The target is an NADPH-dependent FMN reductase-like domain-containing protein from Lactobacillaceae.

Target sequence: MKTLFLNFSKNTNGLTASLAHKSFNFNNIKTINLVNYKINPLGQKFYDDDEFKEICNEISKTDNIIIGTPIYWSSMSSYMKIFIDRMTEVMEENPFNNKKLFLVVCGTAPEDAFPHIKHVWEKISKRFNMQLVKSVSN

Starting minibinder sequence: SAKEELKKKLQKILDEAKGKNLSEFERMMVGQKLSDAIDDFVSEKGEFVDIDEVIDAIKEVRSEIKKIVYGN

Structure prediction before any mutation:
Amino acid sequence: MKTLFLNFSKNTNGLTASLAHKSFNFNNIKTINLVNYKINPLGQKFYDDDEFKEICNEISKTDNIIIGTPIYWSSMSSYMKIFIDRMTEVMEENPFNNKKLFLVVCGTAPEDAFPHIKHVWEKISKRFNMQLVKSVSN
Amino acid sequence: SAKEELKKKLQKILDEAKGKNLSEFERMMVGQKLSDAIDDFVSEKGEFVDIDEVIDAIKEVRSEIKKIVYGN
Repeated sequence: MKTLFLNFSKNTNGLTASLAHKSFNFNNIKTINLVNYKINPLGQKFYDDDEFKEICNEISKTDNIIIGTPIYWSSMSSYMKIFIDRMTEVMEENPFNNKKLFLVVCGTAPEDAFPHIKHVWEKISKRFNMQLVKSVSN
Repeated sequence: SAKEELKKKLQKILDEAKGKNLSEFERMMVGQKLSDAIDDFVSEKGEFVDIDEVIDAIKEVRSEIKKIVYGN
């Protein structure tokens, strides 16, 4: 079983990453830190060497996907939102098909934002035929 | 312990803000300081951080965080 962690924090080694690695009993987690990737917002071309499809290719090779976000301004990080918007482009090919999804949300007081972030991923999971297995916050 | 160490760092930030008439911007900046302190602490400890102790430290001061940062 292959597990991929998509880290949507600006901090690659902060609470989001720590919580993701320790909240689920997975071995050999591969990590992609979105802050280090060139991903254009939907409809824009800031980067000629956009890396969204490379990440989708990694996702297609995995069984379990951990997605982690800190709370920025009462919501998910912009890295996560940009990624979600770009998922529109791969709905037909659907590299997420049959994946098990695990959500991590962290913040100083996460209880107000967590349900809203979880709701977004519940809807995405249905559209992309994923199983949202577990959602945790600190 | 990691819990008490982190709690002291967070409490110091909260104590500096406590009792002041903070603008909304100043409340947000306290929130940012707390978030950065948590991330810095976790990053400095690396793989050896006890995440349960970090979570407990944050939980023990969460009501005060809500009052100062969010006005709750």

Every structure described here, and every gain, loss or lack of change in binding, is computed rather than measured.

## Candidate 1

What happens when the starting binder takes the substitutions Lys8Ser, Phe48Ala, Asp50Asn and Ile55Leu?

Predicted binding is essentially unchanged, so the starting design remains the incumbent. On helix 3, Leu55 keeps isoleucine's contact with target Asn138 and adds target Leu19. Meanwhile, binder Val42, Val49 and Ile51 lose contacts with target Leu15, Lys22 and Leu19, respectively, so gains and losses may cancel. Position 8 in helix 1 and loop positions 48 and 50 have little or no contact either way.

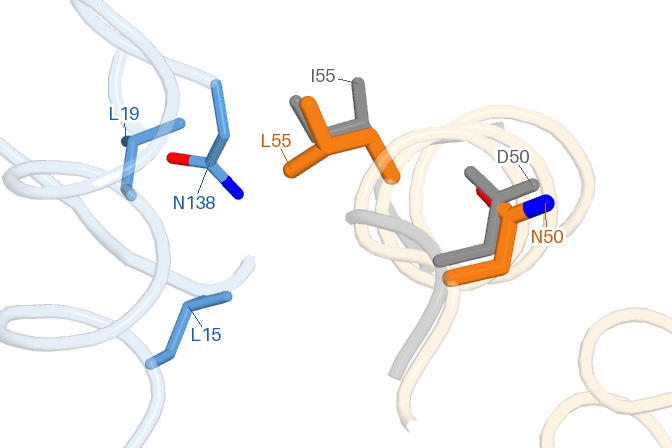
Ile55Leu and Asp50Asn, with old side chains in gray, new ones in orange, and target Leu15, Leu19 and Asn138 in blue. Dashes in these pictures mark polar contacts in a single prediction; the discussion ignores those that don't recur across predictions.

## Candidate 2

How does the binder fare with Gln32Arg in helix 2 and Arg62Val in helix 3?

It is predicted to bind worse. Arg62 hydrogen-bonds to the backbone of target Thr108 and lies against target Ala109 and Pro110. Valine, short and nonpolar, retains only Ala109. That seems the likelier cause, since position 32 gives up just a glancing contact with target Lys10.

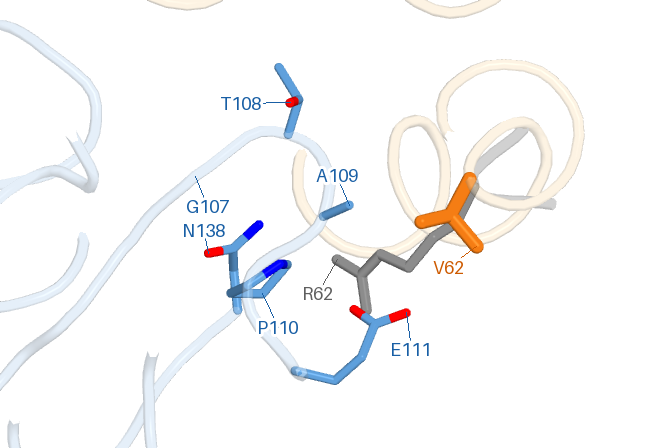
Arg62Val beside target Thr108, Ala109 and Pro110.

## Candidate 3

What follows from combining Asp39Leu, Glu47Ala, Asp50Glu and Ile51Met?

Predicted binding is greatly reduced. The binder cannot be placed reliably, so its new contacts are unknown. In the incumbent, Asp39 on helix 2 sits against target Asn11 and Gly14 and hydrogen-bonds to the backbone of target Leu15, which a leucine side chain cannot do. That loss is plausibly costly, but cannot be separated from the changes at loop positions 47 and 50 and at Ile51 on helix 3.

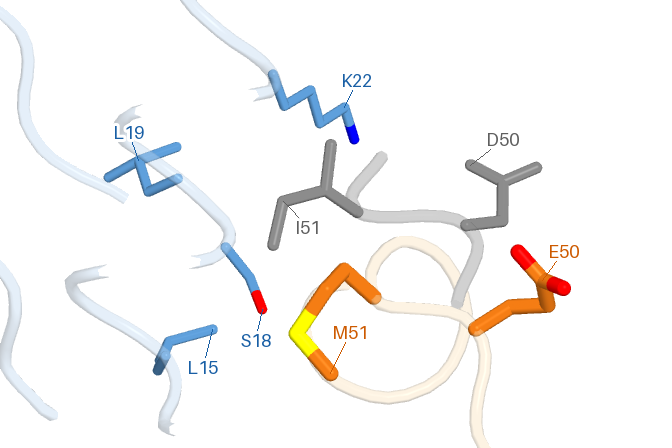
Ile51Met and Asp50Glu with target Ser18, Leu19 and Lys22.

## Candidate 4

Do Leu34Met and Ser35Asn in helix 2, with Ile58Phe and Arg62Tyr in helix 3, help or hurt?

They are predicted to be very harmful. Met34, Asn35 and Phe58 all meet target Thr108, with Asn35 adding hydrogen bonds. Tyr62, however, trades arginine's bond to the Thr108 backbone for one to target Glu111, and binder Asp39 and Val49 lose contacts with target Gly14 and Lys22. The bulkier set may shift the binder's seating in a way that its new contacts cannot repay.

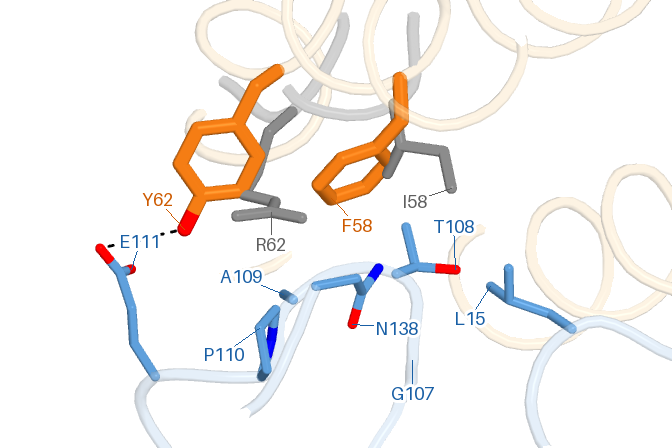
Arg62Tyr and Ile58Phe with target Thr108, Glu111 and Asn138.

## Candidate 5

What is the effect of Asp50Tyr in the loop and Lys66His in helix 3?

The pair is predicted to diminish binding. Lys66 forms a salt bridge with target Glu111, whereas the shorter, mostly neutral histidine keeps only the contact with target Ala109. Tyr50 finds no lasting partner, and binder Val49 loses its backbone hydrogen bond to target Lys22. These polar losses apparently outweigh new contacts from binder Phe48 to target Ser18 and His21.

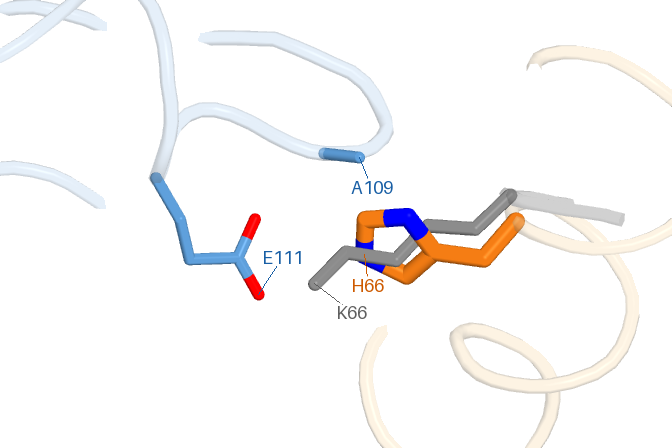
Lys66His beside target Ala109 and Glu111.

## Candidate 6

Where do Ile51Leu and Glu60Asp, both in helix 3, leave the design?

They are predicted to be harmless, but bring no clear gain and are not kept. Leucine matches isoleucine in size and hydrophobicity and rests against the same target residues, Ser18, Leu19 and Lys22. Position 60 stays out of the interface with either acid.

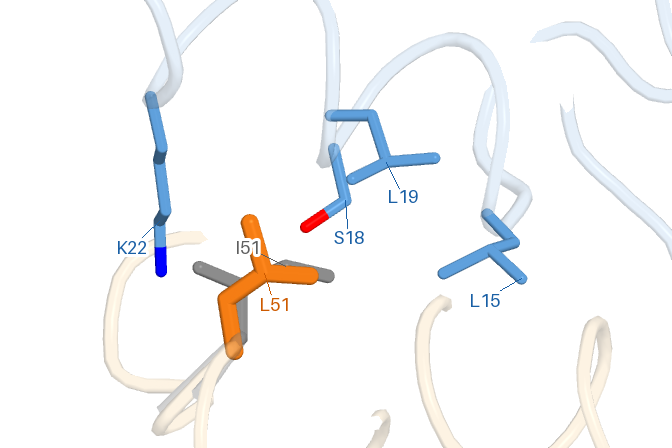
Ile51Leu with target Ser18, Leu19 and Lys22.

## Candidate 7

And if helix 3 instead takes Ile51Arg and Ile55Val?

The result is a much poorer predicted binder. Arg51 loses target Ser18 but gains a hydrogen bond to target Ser23, while Val55 still meets target Asn138. The contacts alone do not explain so large a drop. One possibility is that a positive charge sits badly against the target's hydrophobic Leu19 and positive Lys22.

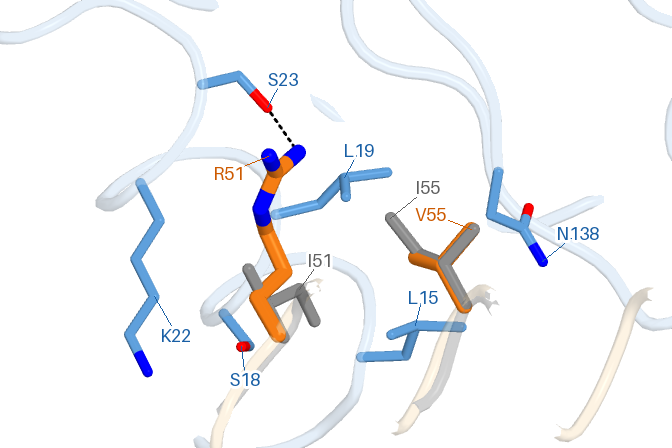
Ile51Arg and Ile55Val with target Leu19, Lys22, Ser23 and Asn138.

## Candidate 8

How do Ile58Val and Arg62Ser, further along helix 3, affect the design?

Predicted binding is reduced. Val58 preserves the contact with target Thr108, but Ser62 holds none of arginine's contacts with that target loop. Elsewhere, binder Asp52 gains a salt bridge to target Lys22 while binder Val49 and Ile51 lose contacts. As with valine, position 62 seems to miss arginine's reach and hydrogen bonding.

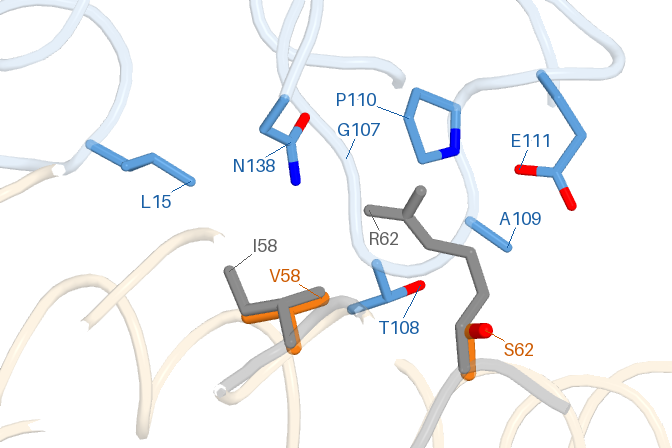
Arg62Ser and Ile58Val beside target Thr108, Ala109 and Pro110.

## Candidate 9

What comes of Ser35Gln, Val42Ile, Ile65Val and Asn72Gln together?

Predicted binding is improved, and this candidate becomes the incumbent. On helix 2, Ser35 only grazes target Thr108, whereas the longer Gln35 hydrogen-bonds to the backbone of target Ile71. Ile42 covers target Gly14 and Leu15, as valine does. At the binder's tail, Gln72 gains a hydrogen bond to target Asp112, while Val65 on helix 3 mostly withdraws from target Thr108.

Binder Ser43 now bonds to the backbone of target Asn13, and binder Asp52 pairs with target Lys22, though binder Val49 and Ile51 lose contacts. The added polar links may explain the gain, but no single substitution can be credited.

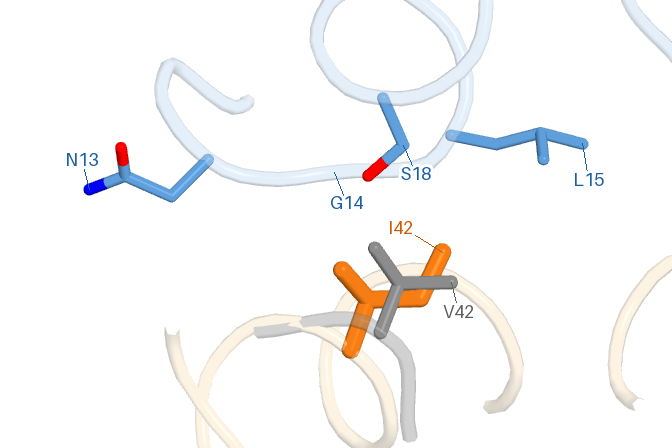
Val42Ile with target Asn13, Gly14 and Leu15.

## Candidate 10

How does the new incumbent respond to Asp52Val, Arg62Ala, Lys66Arg and Tyr70Gln in helix 3?

It is predicted to bind far worse. Val52 cannot keep the salt bridge to target Lys22, and Ala62 lets go of target Thr108 and Ala109. Arg66 preserves the bridge to target Glu111, and position 70 remains marginal, so the losses at 52 and 62 are the likelier causes.

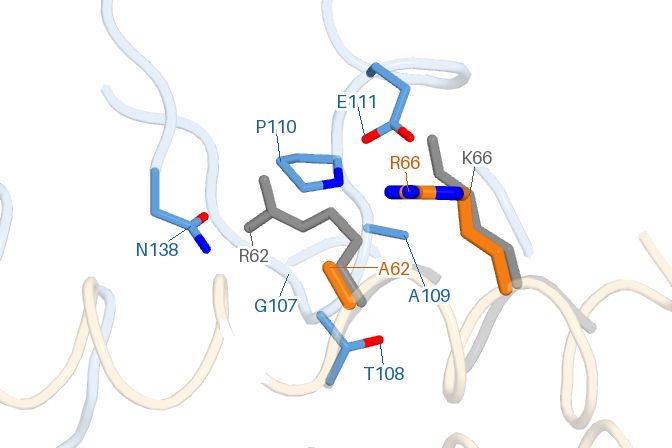
Arg62Ala and Lys66Arg with target Thr108, Ala109 and Glu111.

## Candidate 11

What do Asp39Gly in helix 2 and Lys66Glu in helix 3 do?

They are predicted to diminish binding sharply. Without a side chain, Gly39 loses the hydrogen bond to the target's Leu15 backbone and only brushes target Asn11. Glu66 replaces a salt bridge with a negative charge close to target Glu111. Both the lost anchor and the repulsion probably contribute.

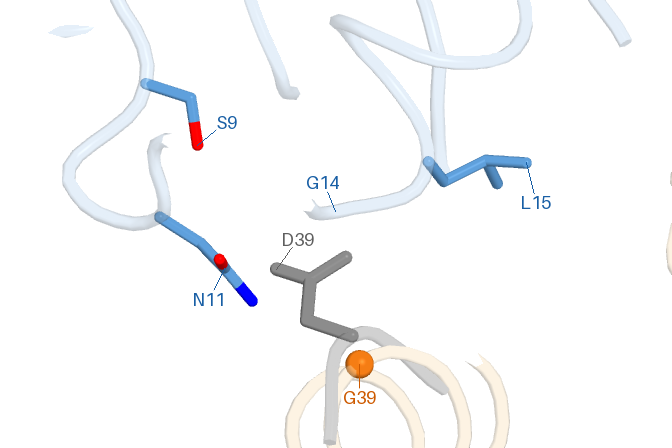
Asp39Gly beside target Asn11, Gly14 and Leu15.

## Candidate 12

How does a candidate with Asp39Tyr, Ile42Thr, Asp52Gln and Lys66Gln compare?

It is a far poorer predicted binder, with no dependable placement on the target. Judging from the incumbent's contacts, neutral glutamines on helix 3 would forfeit the salt bridges to target Lys22 and Glu111. On helix 2, tyrosine may crowd the site by target Asn11 and Gly14, and threonine offers target Leu15 less hydrophobic surface.

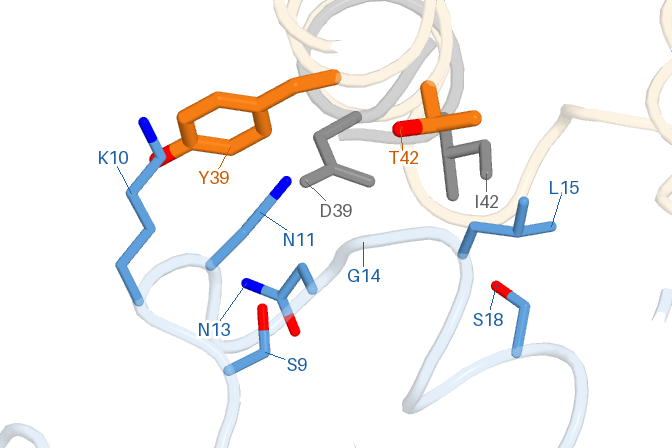
Asp39Tyr and Ile42Thr with target Asn11, Gly14 and Leu15.

## Candidate 13

What results from Leu34Pro and Ile42Leu in helix 2?

This candidate is predicted to bind worse. The contacts do not show why: position 34 still skims target Thr108, and Leu42 still lies against target Gly14 and Leu15. Proline may strain the helix, or leucine's different branching may fit less well.

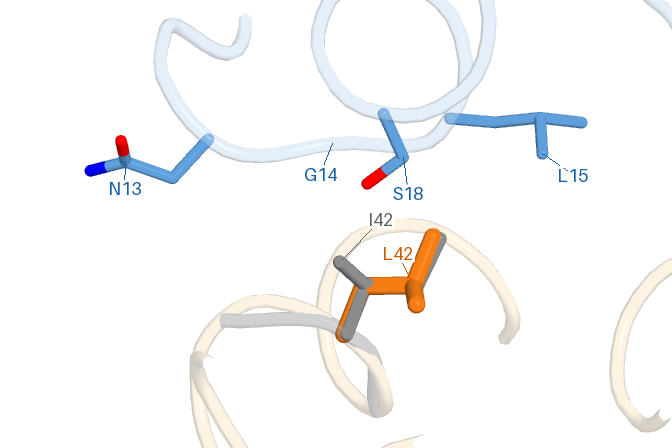
Ile42Leu beside target Gly14 and Leu15.

## Candidate 14

What results from Ile55Leu and Ser63Pro in helix 3?

The pair is predicted to boost binding and is carried into a new incumbent. Leu55 keeps target Lys22 and Asn138 and adds hydrophobic contact with target Leu19. Binder Ile58 also gains target Leu15, and binder Tyr70 settles against target Ala109. Position 63 has no persistent contact before or after, though proline could adjust the helix's shape. Since Ile55Leu also appears in the neutral candidate 1, any benefit from it may depend on the surrounding sequence.

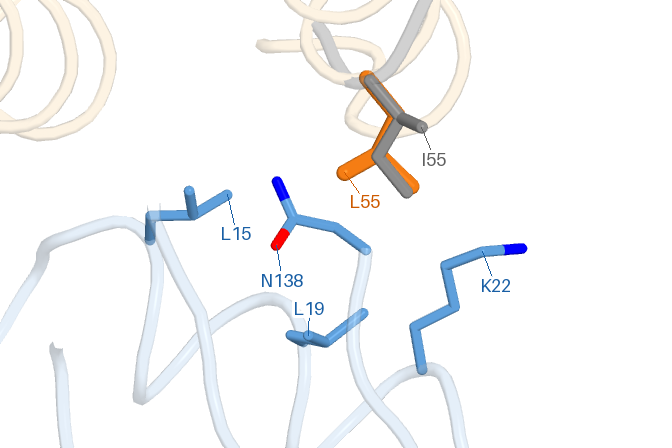
Ile55Leu with target Leu19, Lys22 and Asn138.

## Candidate 15

Are Asp36Gly in helix 2 and Ile51Tyr in helix 3 helpful, harmless or harmful?

They are predicted to be strongly harmful. Gly36 abandons a salt bridge with target Lys10 and may loosen the helix. Tyr51 keeps target Ser18 and adds target Lys22, but binder Leu55 loses target Asn138, suggesting that the large ring disturbs the neighboring fit.

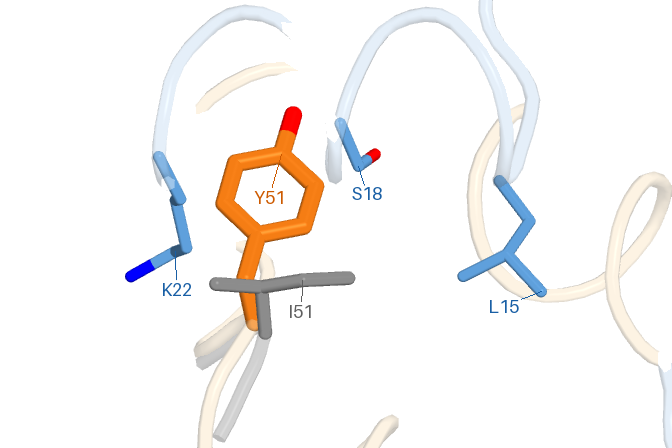
Ile51Tyr beside target Leu15, Ser18 and Lys22.

## Candidate 16

What happens with Gln32Phe and Ile42Ala in helix 2, plus Leu55Tyr and Tyr70Leu in helix 3?

Predicted binding is greatly reduced, and the modelled complex is too uncertain to read. Alanine would offer less to target Gly14 and Leu15, while tyrosine may overfill Leu55's place among target Leu19, Lys22 and Asn138. The changes at 32, near target Lys10, and at 70, against target Ala109, could also contribute.

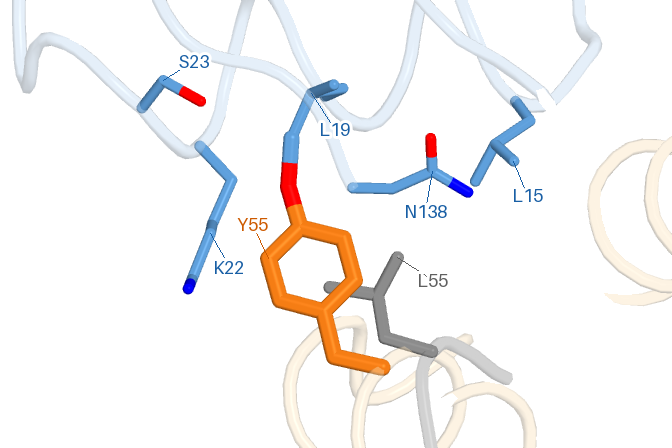
Leu55Tyr with target Leu19, Lys22 and Asn138.

## What the predictions favor

The best design is candidate 14, a far better predicted binder than the start. It carries Ser35Gln, Val42Ile, Ile55Leu, Ser63Pro, Ile65Val and Asn72Gln.

Final sequence: SAKEELKKKLQKILDEAKGKNLSEFERMMVGQKLQDAIDDFISEKGEFVDIDEVLDAIKEVRPEVKKIVYGQ

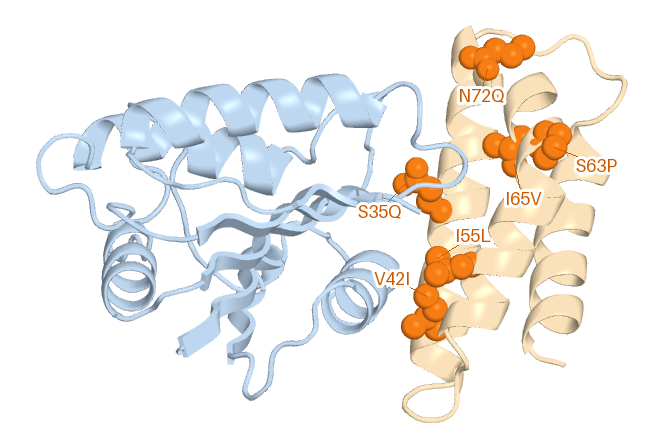
The final complex, with the target in pale blue, the binder in pale orange and side chains that differ from the start as orange spheres.

The predictions favor medium-sized aliphatic side chains along the target helix that bears Leu15, Ser18 and Leu19, supplied by binder Ile38, Ile42, Ile51, Leu55 and Ile58. Leucine is also tolerated at 51, and binder Met28 covers target Trp73 elsewhere.

Around these, they favor polar side chains that reach the target's backbone: binder Asp39 to Leu15, Arg62 to Thr108, Gln35 to Ile71 and Ser43 to Asn13. Complementary charges pair binder Asp36, Asp52 and Lys66 with target Lys10, Lys22 and Glu111, respectively, and binder Gln72 hydrogen-bonds to target Asp112.

They disfavor replacing binder Asp39 or Arg62, neutralizing or reversing the salt-bridging charges, and placing arginine or tyrosine at 51 or tyrosine at 55. Because every candidate combines substitutions, each of these preferences is an inference from grouped changes.